Biochemist: This site on an actinomycete WD40 repeat domain-containing protein mixes greasy side chains with polar backbone groups. How can a nanobody cover the former while satisfying the latter?

The target sequence is: DNTRILTGSNDNTARIWDATTGQPIHQLTGHTGWVRSVAWSPDNTRILTGSNDNTARIWDATTRKLLRRLPRSASTVNALTWSPDNTRILTGSNDNTARIWDATTGQPIHQLTGHT

The starting nanobody is: QVQLVETGGGLVQAGGSLRLSCAASGRTLSILVMAWFRQAPGTEREFVALIFISGNAIYADSVKGRFVISRDNDKNMAYLQMNSLKSEDTAIYYCGAVVRGGSITPGNPGSYDYWGQGTQVTVSS

This is the structural model for those sequences.
């Protein structure tokens, strides 16, 4: 049973490690700020990253290619979650907003905090 | 079931050193990752360092170069050597363990299967 570990880094990458050997396997590059938050999709086919560059990104876990860049938020994306069925993404940012996105299209669905 | 017990906390002057220990007991499972997190009052639990079963380690930037994590796989122990301590290092330090396989994000507190009760570190100026 291969176990994969996903970490974010202040070198602006996310990294994938083999948990049994502790050896690094892959890097996900493209963010222009620290990768603060990472999450595997429940089916392990995709990776979600959130960054100080105010973006969240969705990656293919096998090919490591960028699949989607979500629209920039006003502040750091510091919280990430997938819906259990892999169809939606919840993002939270330092401006105390949470947003729901379609995980395939990257289109916004809801903003969960109050308005000014 | 795995129990984690942290020891070694206490009061130390800024610039000083302290060594934390985390003892894992219970079933004889391989512990894939052992980690240290910390929490100061009014803050979220913050990643400090983790160590893989191989001995490879990852550190938060705020502690890199000052803290060294190590482990003894035969004794199921993890250690955190904390050098050049600063007042901002004051926190309760928690040991966490990952034992289950799959796809894991060990920098996130929710990824850990077991936690210790914590040990207080206080750095005086």
């Amino acid at each position: 049973d291969n176990t994969r570990i996903l970490t974010g880094s202040n070198d602006n990458t996310a990294r994938i490690w083999d948990a049994t050997t502790g050896q690094p396997i892959h890097q996900l590059t493209g963010h222009t700020g620290w990768v603060r938050s990472v999450a595997w999709s429940p089916d392990n086919t995709r990776i979600l990253t959130g960054s100080n560059d105010n973006t969240a990104r969705i990656w293919d876990a096998t090919t490591r290619k960028l699949l989607r860049r979500l629209p920039r938020s006003a502040s750091t994306v510091n919280a990430l979650t997938w819906s259990p069925d892999n169809t939606r993404i919840l993002t939270g940012s330092n401006d105390n907003t949470a947003r729901i996105w379609d995980a395939t299209t990257g289109q916004p669905i809801h903003q969960l905090t109050g308005h000014t | 079931q795995v129990q984690l017990v942290e020891t070694g906390g206490g009061l130390v002057q800024a610039g000083g050193s302290l060594r934390l220990s985390c003892a894992a007991s219970g079933r004889t499972l391989s512990i894939l990752v052992m980690a240290w997190f910390r929490q100061a009052p009014g803050t979220e639990r913050e990643f400090v360092a983790l160590i893989f079963i191989s001995g490879n380690a990852i550190y938060a930037d705020s502690v890199k170069g000052r803290f060294v994590i190590s482990r003894d796989n035969d004794k199921n122990m993890a250690y955190l050597q904390m050098n050049s301590l600063k007042s901002e290092d004051t926190a309760i330090y928690y040991c966490g363990a990952v034992v289950r396989g799959g796809s894991i994000t060990p920098g996130n507190p929710g990824s850990y299967d077991y936690w210790g009760q914590g040990t207080q570190v206080t750095v005086s100026s």

Structural biologist: All structures and outcomes here are computed, and none is experimentally confirmed. Numbering runs sequentially along each chain, without an antibody scheme.

Biochemist: In the binder's CDR2, Asn56 rests against target Gly22 and hydrogen-bonds to its backbone. Is Asn56Asp expected to enhance or reduce affinity?

Structural biologist: It is expected to reduce it, and no reliable binding geometry emerges. Aspartate lacks the amide hydrogen-bond donor that this backbone probably needs.

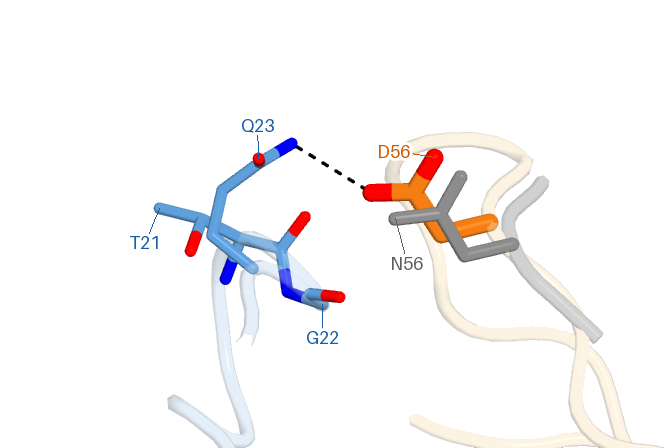
Asn56Asp, with the old side chain gray, the new one orange, and target Thr21, Gly22 and Gln23 blue. These views use one predicted model apiece and draw its polar contacts as dashes; only those that persist from model to model count as bonds in the text.

Biochemist: Ile31 in CDR1 has no consistent target contact. How does Ile31Thr affect the bound state?

Structural biologist: Its predicted stability is essentially unaltered, so Ile31 stays. Threonine makes no lasting contact either, which may explain why. Elsewhere, contacts appear with target Ile5, Asp18 and Ala19, and one with Leu6 disappears.

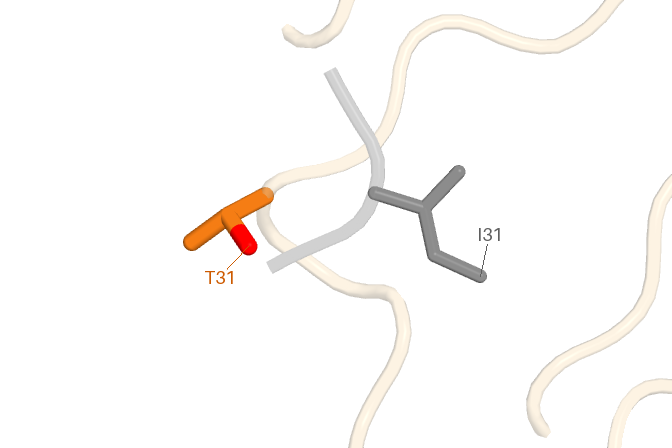
Ile31Thr, with the old binder overlaid on the new pose and no target residue close enough to draw.

Biochemist: Ser54 in CDR2 hydrogen-bonds to the backbone of target Thr21. Does Ser54Trp bind less well than the running best?

Structural biologist: Yes, less well in the prediction, with no convincing placement. The indole probably crowds this target loop, and the hydroxyl is gone.

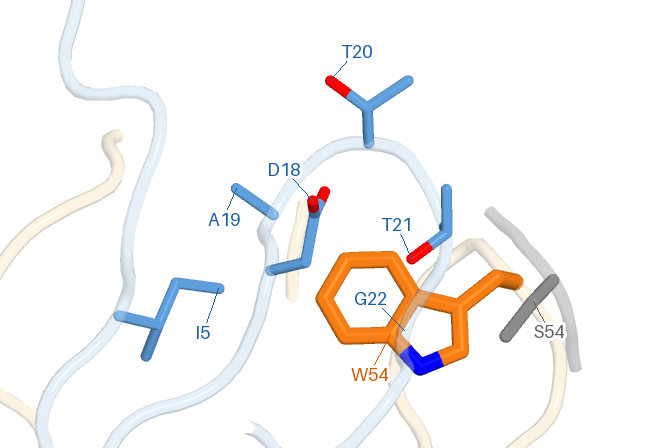
Ser54Trp beside target Ile5 and the stretch from Asp18 to Gly22.

Biochemist: Binder Ile53 grazes target Thr20, and Ile58 contacts target Trp17. Ile104 in CDR3 touches target Ile5 while its backbone bonds to Arg4, Leu6 and Trp40. Is Ile53Phe/Ile58Phe/Ile104Ala worth pursuing?

Structural biologist: No, it is predicted to bind worse, and its position is uncertain. Alanine may leave a gap or the rings may clash, but these effects cannot be separated.

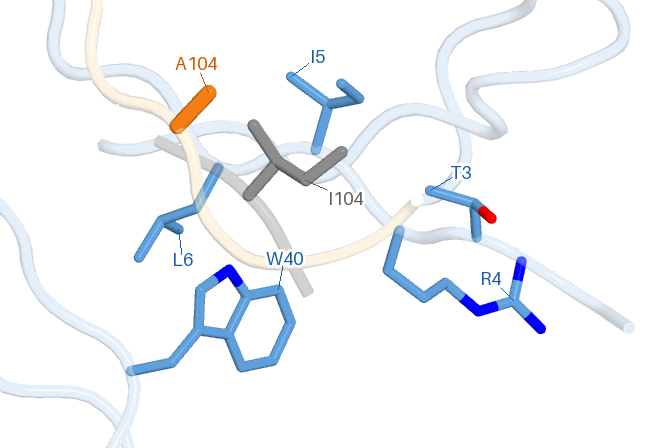
Ile104Ala overlaid on the earlier pose, near target Arg4, Ile5, Leu6 and Trp40.

Biochemist: Binder Leu32 touches target Thr3, Phe52 lies against target Ile5, Trp17 and Gly22, and Ser54 bonds to target Thr21. Should Leu32Phe/Phe52Arg/Ser54Val raise or lower affinity?

Structural biologist: It is expected to lower it, leaving no dependable pose. Putting a charge on a hydrophobic patch is one plausible cause.

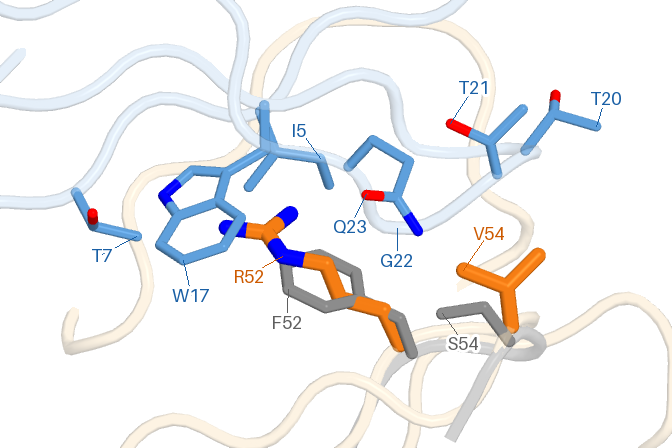
Phe52Arg/Ser54Val overlaid on the earlier pose, near target Ile5, Trp17, Thr21 and Gly22.

Biochemist: What does Phe52Tyr, on that same patch, do to the bound state?

Structural biologist: The modelled complex is destabilised and its geometry unclear. The added hydroxyl may lack room or a hydrogen-bonding partner.

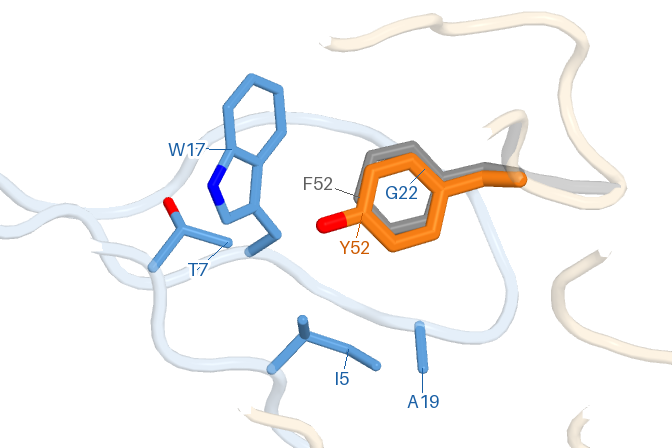
Phe52Tyr overlaid on the earlier pose, near target Ile5, Trp17 and Gly22.

Biochemist: Binder Ser103 touches target Trp40, and Ile104 pairs with the target's Arg4–Leu6 strand. Does Ser103Arg/Ile104Val bind less well than the running best, still the starting design?

Structural biologist: No, it is predicted to bind better, and both mutations are kept. Arg103 bonds to the backbone of target Asn2 and lies along Arg4, Trp40 and Asn44. Val104 preserves isoleucine's contacts, while binder Thr105 loses target Leu6 and Val38. Arginine's reach may help, though neither mutation is tested alone.

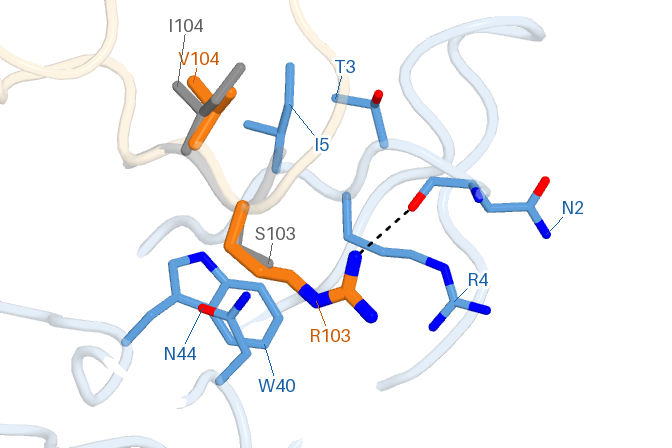
Ser103Arg/Ile104Val with target Asn2, Arg4, Ile5, Trp40 and Asn44.

Biochemist: Binder Ser54 still bonds to target Thr21. Is Ser54Asn worth pursuing?

Structural biologist: Yes, predicted binding is far better, and it joins the running best. Asn54 bonds to the backbones of target Thr21 and Gly22 and nestles against Gly22. Its longer amide probably bridges groups that serine cannot span. Binder Val33 also meets target Ile5, and Thr105 regains its contacts.

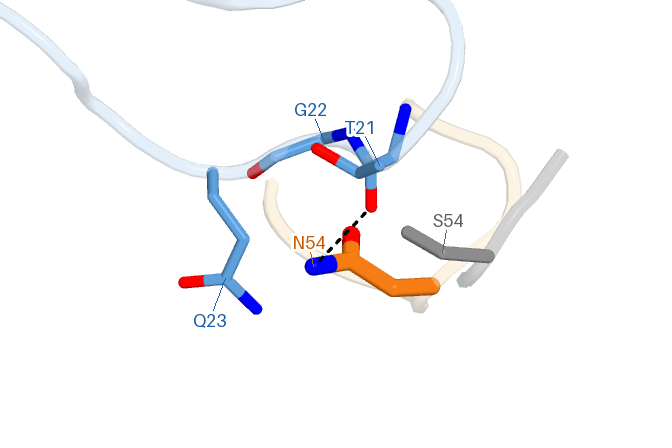
Ser54Asn beside target Thr21, Gly22 and Gln23.

Biochemist: Binder Asn54 holds that loop, and Arg103 reaches target Asn2, Trp40 and Asn44 despite the like charge of nearby Arg4. Is Asn54Phe/Arg103Pro expected to enhance or reduce affinity?

Structural biologist: It is expected to reduce it greatly, with no trustworthy pose. Both side chains lose their hydrogen-bond donors, and proline may distort CDR3.

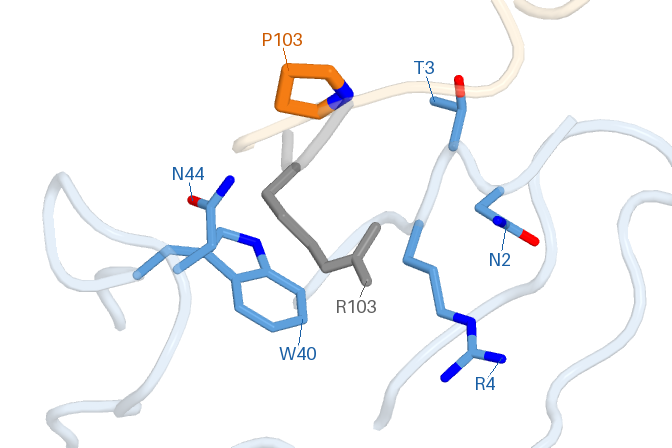
Arg103Pro overlaid on the earlier pose, near target Asn2, Arg4, Trp40 and Asn44.

Biochemist: Binder Thr105 sits against target Leu6 and Val38. How would you characterise the impact of Thr105Asp?

Structural biologist: The computed bound state is destabilised. Asp105 instead touches target Ala39 and bonds to the Trp40 backbone, while binder Pro106 loses target Thr7. Here the new bond may not repay the lost packing.

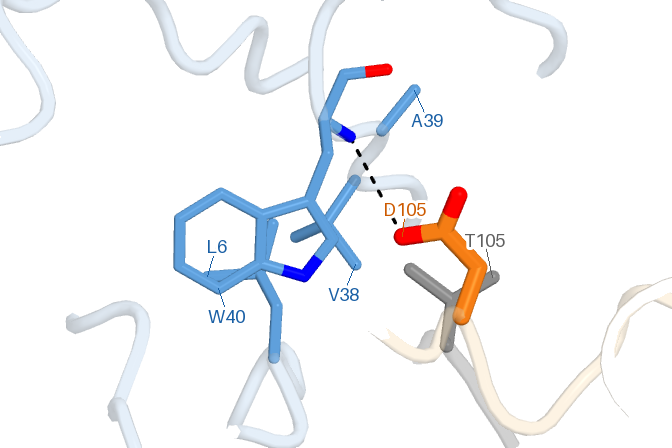
Thr105Asp with target Leu6, Val38, Ala39 and Trp40.

Biochemist: Binder Val104 pairs with the target strand at Ile5, and Thr105 meets target Leu6 and Val38. Does Val104Trp/Thr105Ile bind less well than the running best?

Structural biologist: Yes, far less well by prediction, and it finds no clear seat. Tryptophan may be too bulky for the backbones to pair, though isoleucine could contribute.

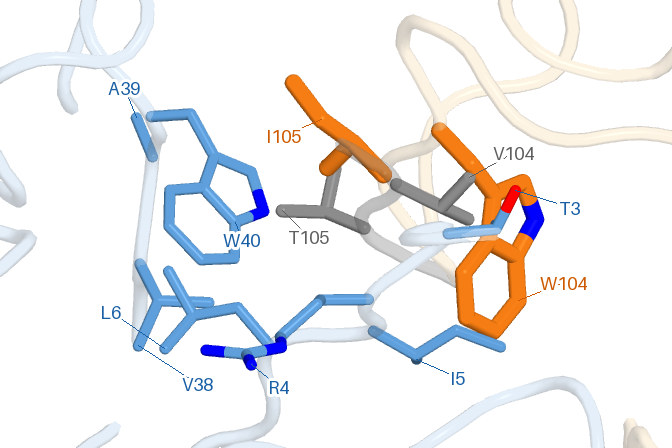
Val104Trp/Thr105Ile overlaid on the earlier pose, near target Ile5, Leu6, Val38 and Trp40.

Biochemist: Binder Phe52 covers target Ile5, Trp17, Ala19 and Gly22, Ile53 brushes target Thr20 and Thr21, and Pro106 contacts target Ile5 and Thr7. Is Phe52Asn/Ile53Val/Pro106Ser worth pursuing?

Structural biologist: No, modelled binding is far worse. Asn52 only skims target Ala19 and Gly22, Val53 makes no stable contact, and binder Asn54 and Thr105 lose contacts. Ser106 gains a backbone bond with target Leu6, probably too little to offset uncovering the hydrophobic patch.

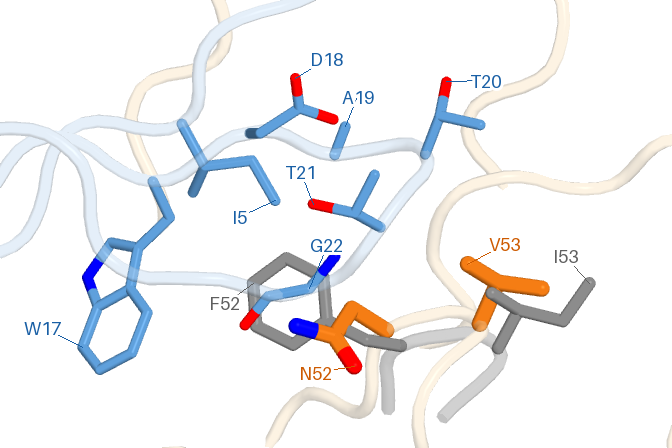
Phe52Asn/Ile53Val with target Ile5, Trp17 and Asp18 through Gly22.

Biochemist: Binder Leu32 touches target Thr3, Arg103 bonds to target Asn2, and Val104 pairs with the strand. Should Leu32Tyr/Arg103Gln/Val104Leu raise or lower affinity?

Structural biologist: A large drop is expected. Without a credible pose, the contacts cannot say which mutation is responsible.

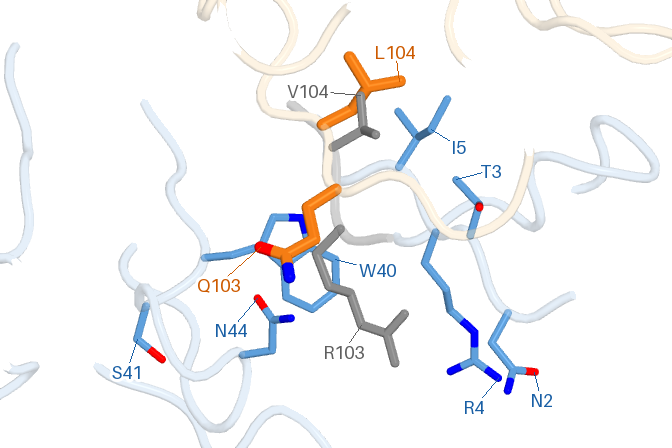
Arg103Gln/Val104Leu overlaid on the earlier pose, near target Asn2, Arg4, Ile5 and Trp40.

Biochemist: Binder Phe52 covers the hydrophobic patch, and Asn54 bonds to the adjoining loop. How does Phe52Trp/Asn54Tyr affect the bound state?

Structural biologist: It is strongly destabilised in the prediction, with no settled arrangement. Two larger side chains probably overfill the space around target Gly22.

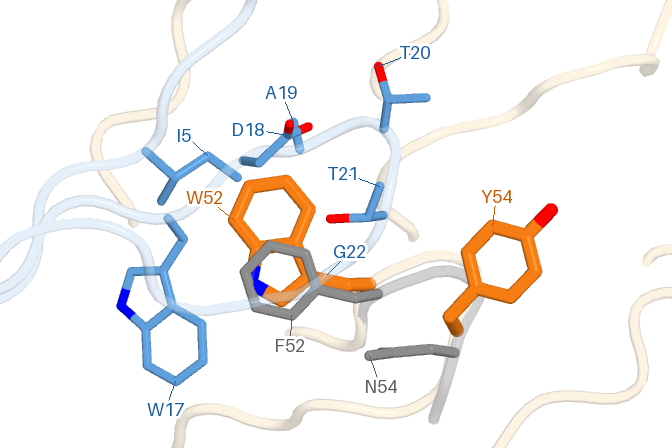
Phe52Trp/Asn54Tyr overlaid on the earlier pose, near target Ile5, Trp17, Thr21 and Gly22.

Biochemist: Binder Pro106 rests on target Ile5 and Thr7. Does the Pro106Leu mutant bind less well than the running best?

Structural biologist: Yes, it is predicted to bind less well. Leu106 keeps both contacts and adds a backbone bond with target Leu6, and binder Leu50 and Gly101 gain contacts. However, Asn54 loses target Gly22 and Ile58 loses target Thr7, suggesting that leucine nudges CDR2 out of place.

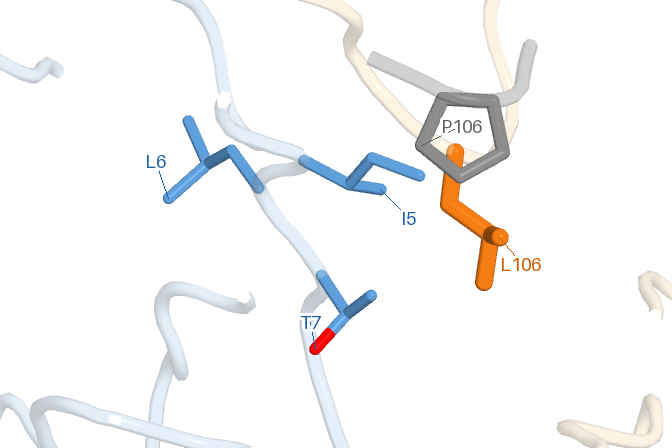
Pro106Leu beside target Ile5, Leu6 and Thr7.

Biochemist: Binder Gly102 pairs backbones with target Arg4, Thr105 touches target Leu6 and Val38, and Pro106 meets target Ile5 and Thr7. Is Gly102Ser/Thr105Asp/Pro106Val worth pursuing?

Structural biologist: Yes, computed binding improves, and all three are kept. Ser102 retains the pairing, and Asp105 touches target Ala39 and bonds to the Trp40 backbone. Val106 contacts target Thr7 and pairs with Leu6, plausibly through the backbone NH that proline lacks. Binder Gly101 also bonds to target Thr3. Since Thr105Asp and Pro106Leu each make some of these bonds yet fare worse, the benefit may depend on the combination.

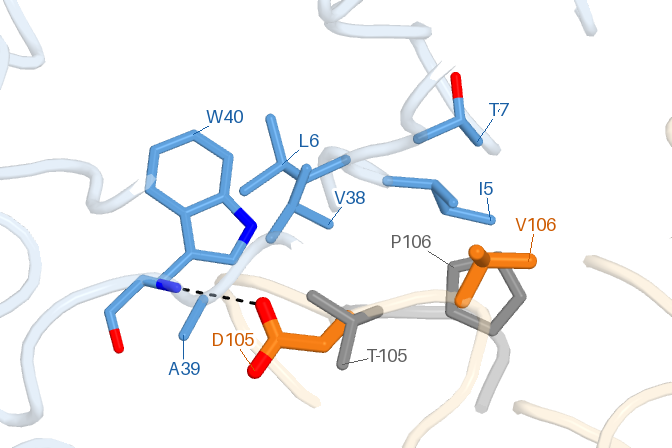
Thr105Asp/Pro106Val with target Leu6, Thr7, Ala39 and Trp40.

Biochemist: Which design is best overall?

Structural biologist: The one carrying Ser54Asn/Gly102Ser/Ser103Arg/Ile104Val/Thr105Asp/Pro106Val. It is predicted to bind far better than the start, with a confidently modelled interface.

Its sequence is: QVQLVETGGGLVQAGGSLRLSCAASGRTLSILVMAWFRQAPGTEREFVALIFINGNAIYADSVKGRFVISRDNDKNMAYLQMNSLKSEDTAIYYCGAVVRGSRVDVGNPGSYDYWGQGTQVTVSS

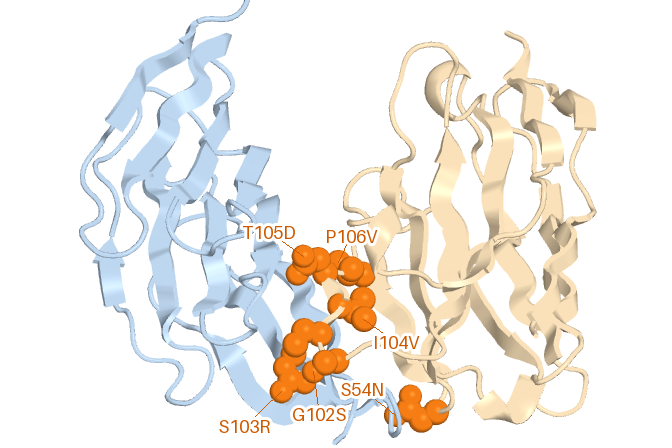
The final complex, with the target pale blue, the binder pale orange and the changed side chains as orange spheres.

Biochemist: So what does this target want from a binder?

Structural biologist: The predictions favor backbone hydrogen bonds around a snug hydrophobic contact. In CDR2, that means phenylalanine at 52 over target Ile5 and Trp17, with small neutral amides at 54 and 56 facing the target's Thr21–Gly22 backbone. Asn54 is the clearest single gain.

In CDR3, they favor pairing with the target's Arg4–Leu6 strand, using a long arginine at 103 and compact valines at 104 and 106. Those choices, like Ser102 and Asp105, are supported only in combination.

They disfavor tyrosine at 52, tryptophan at 54, aspartate at 56, leucine at 106 and aspartate introduced alone at 105. Less directly, the combined mutants caution against other replacements of Phe52, other rings at 54, and very small or very bulky side chains at 104.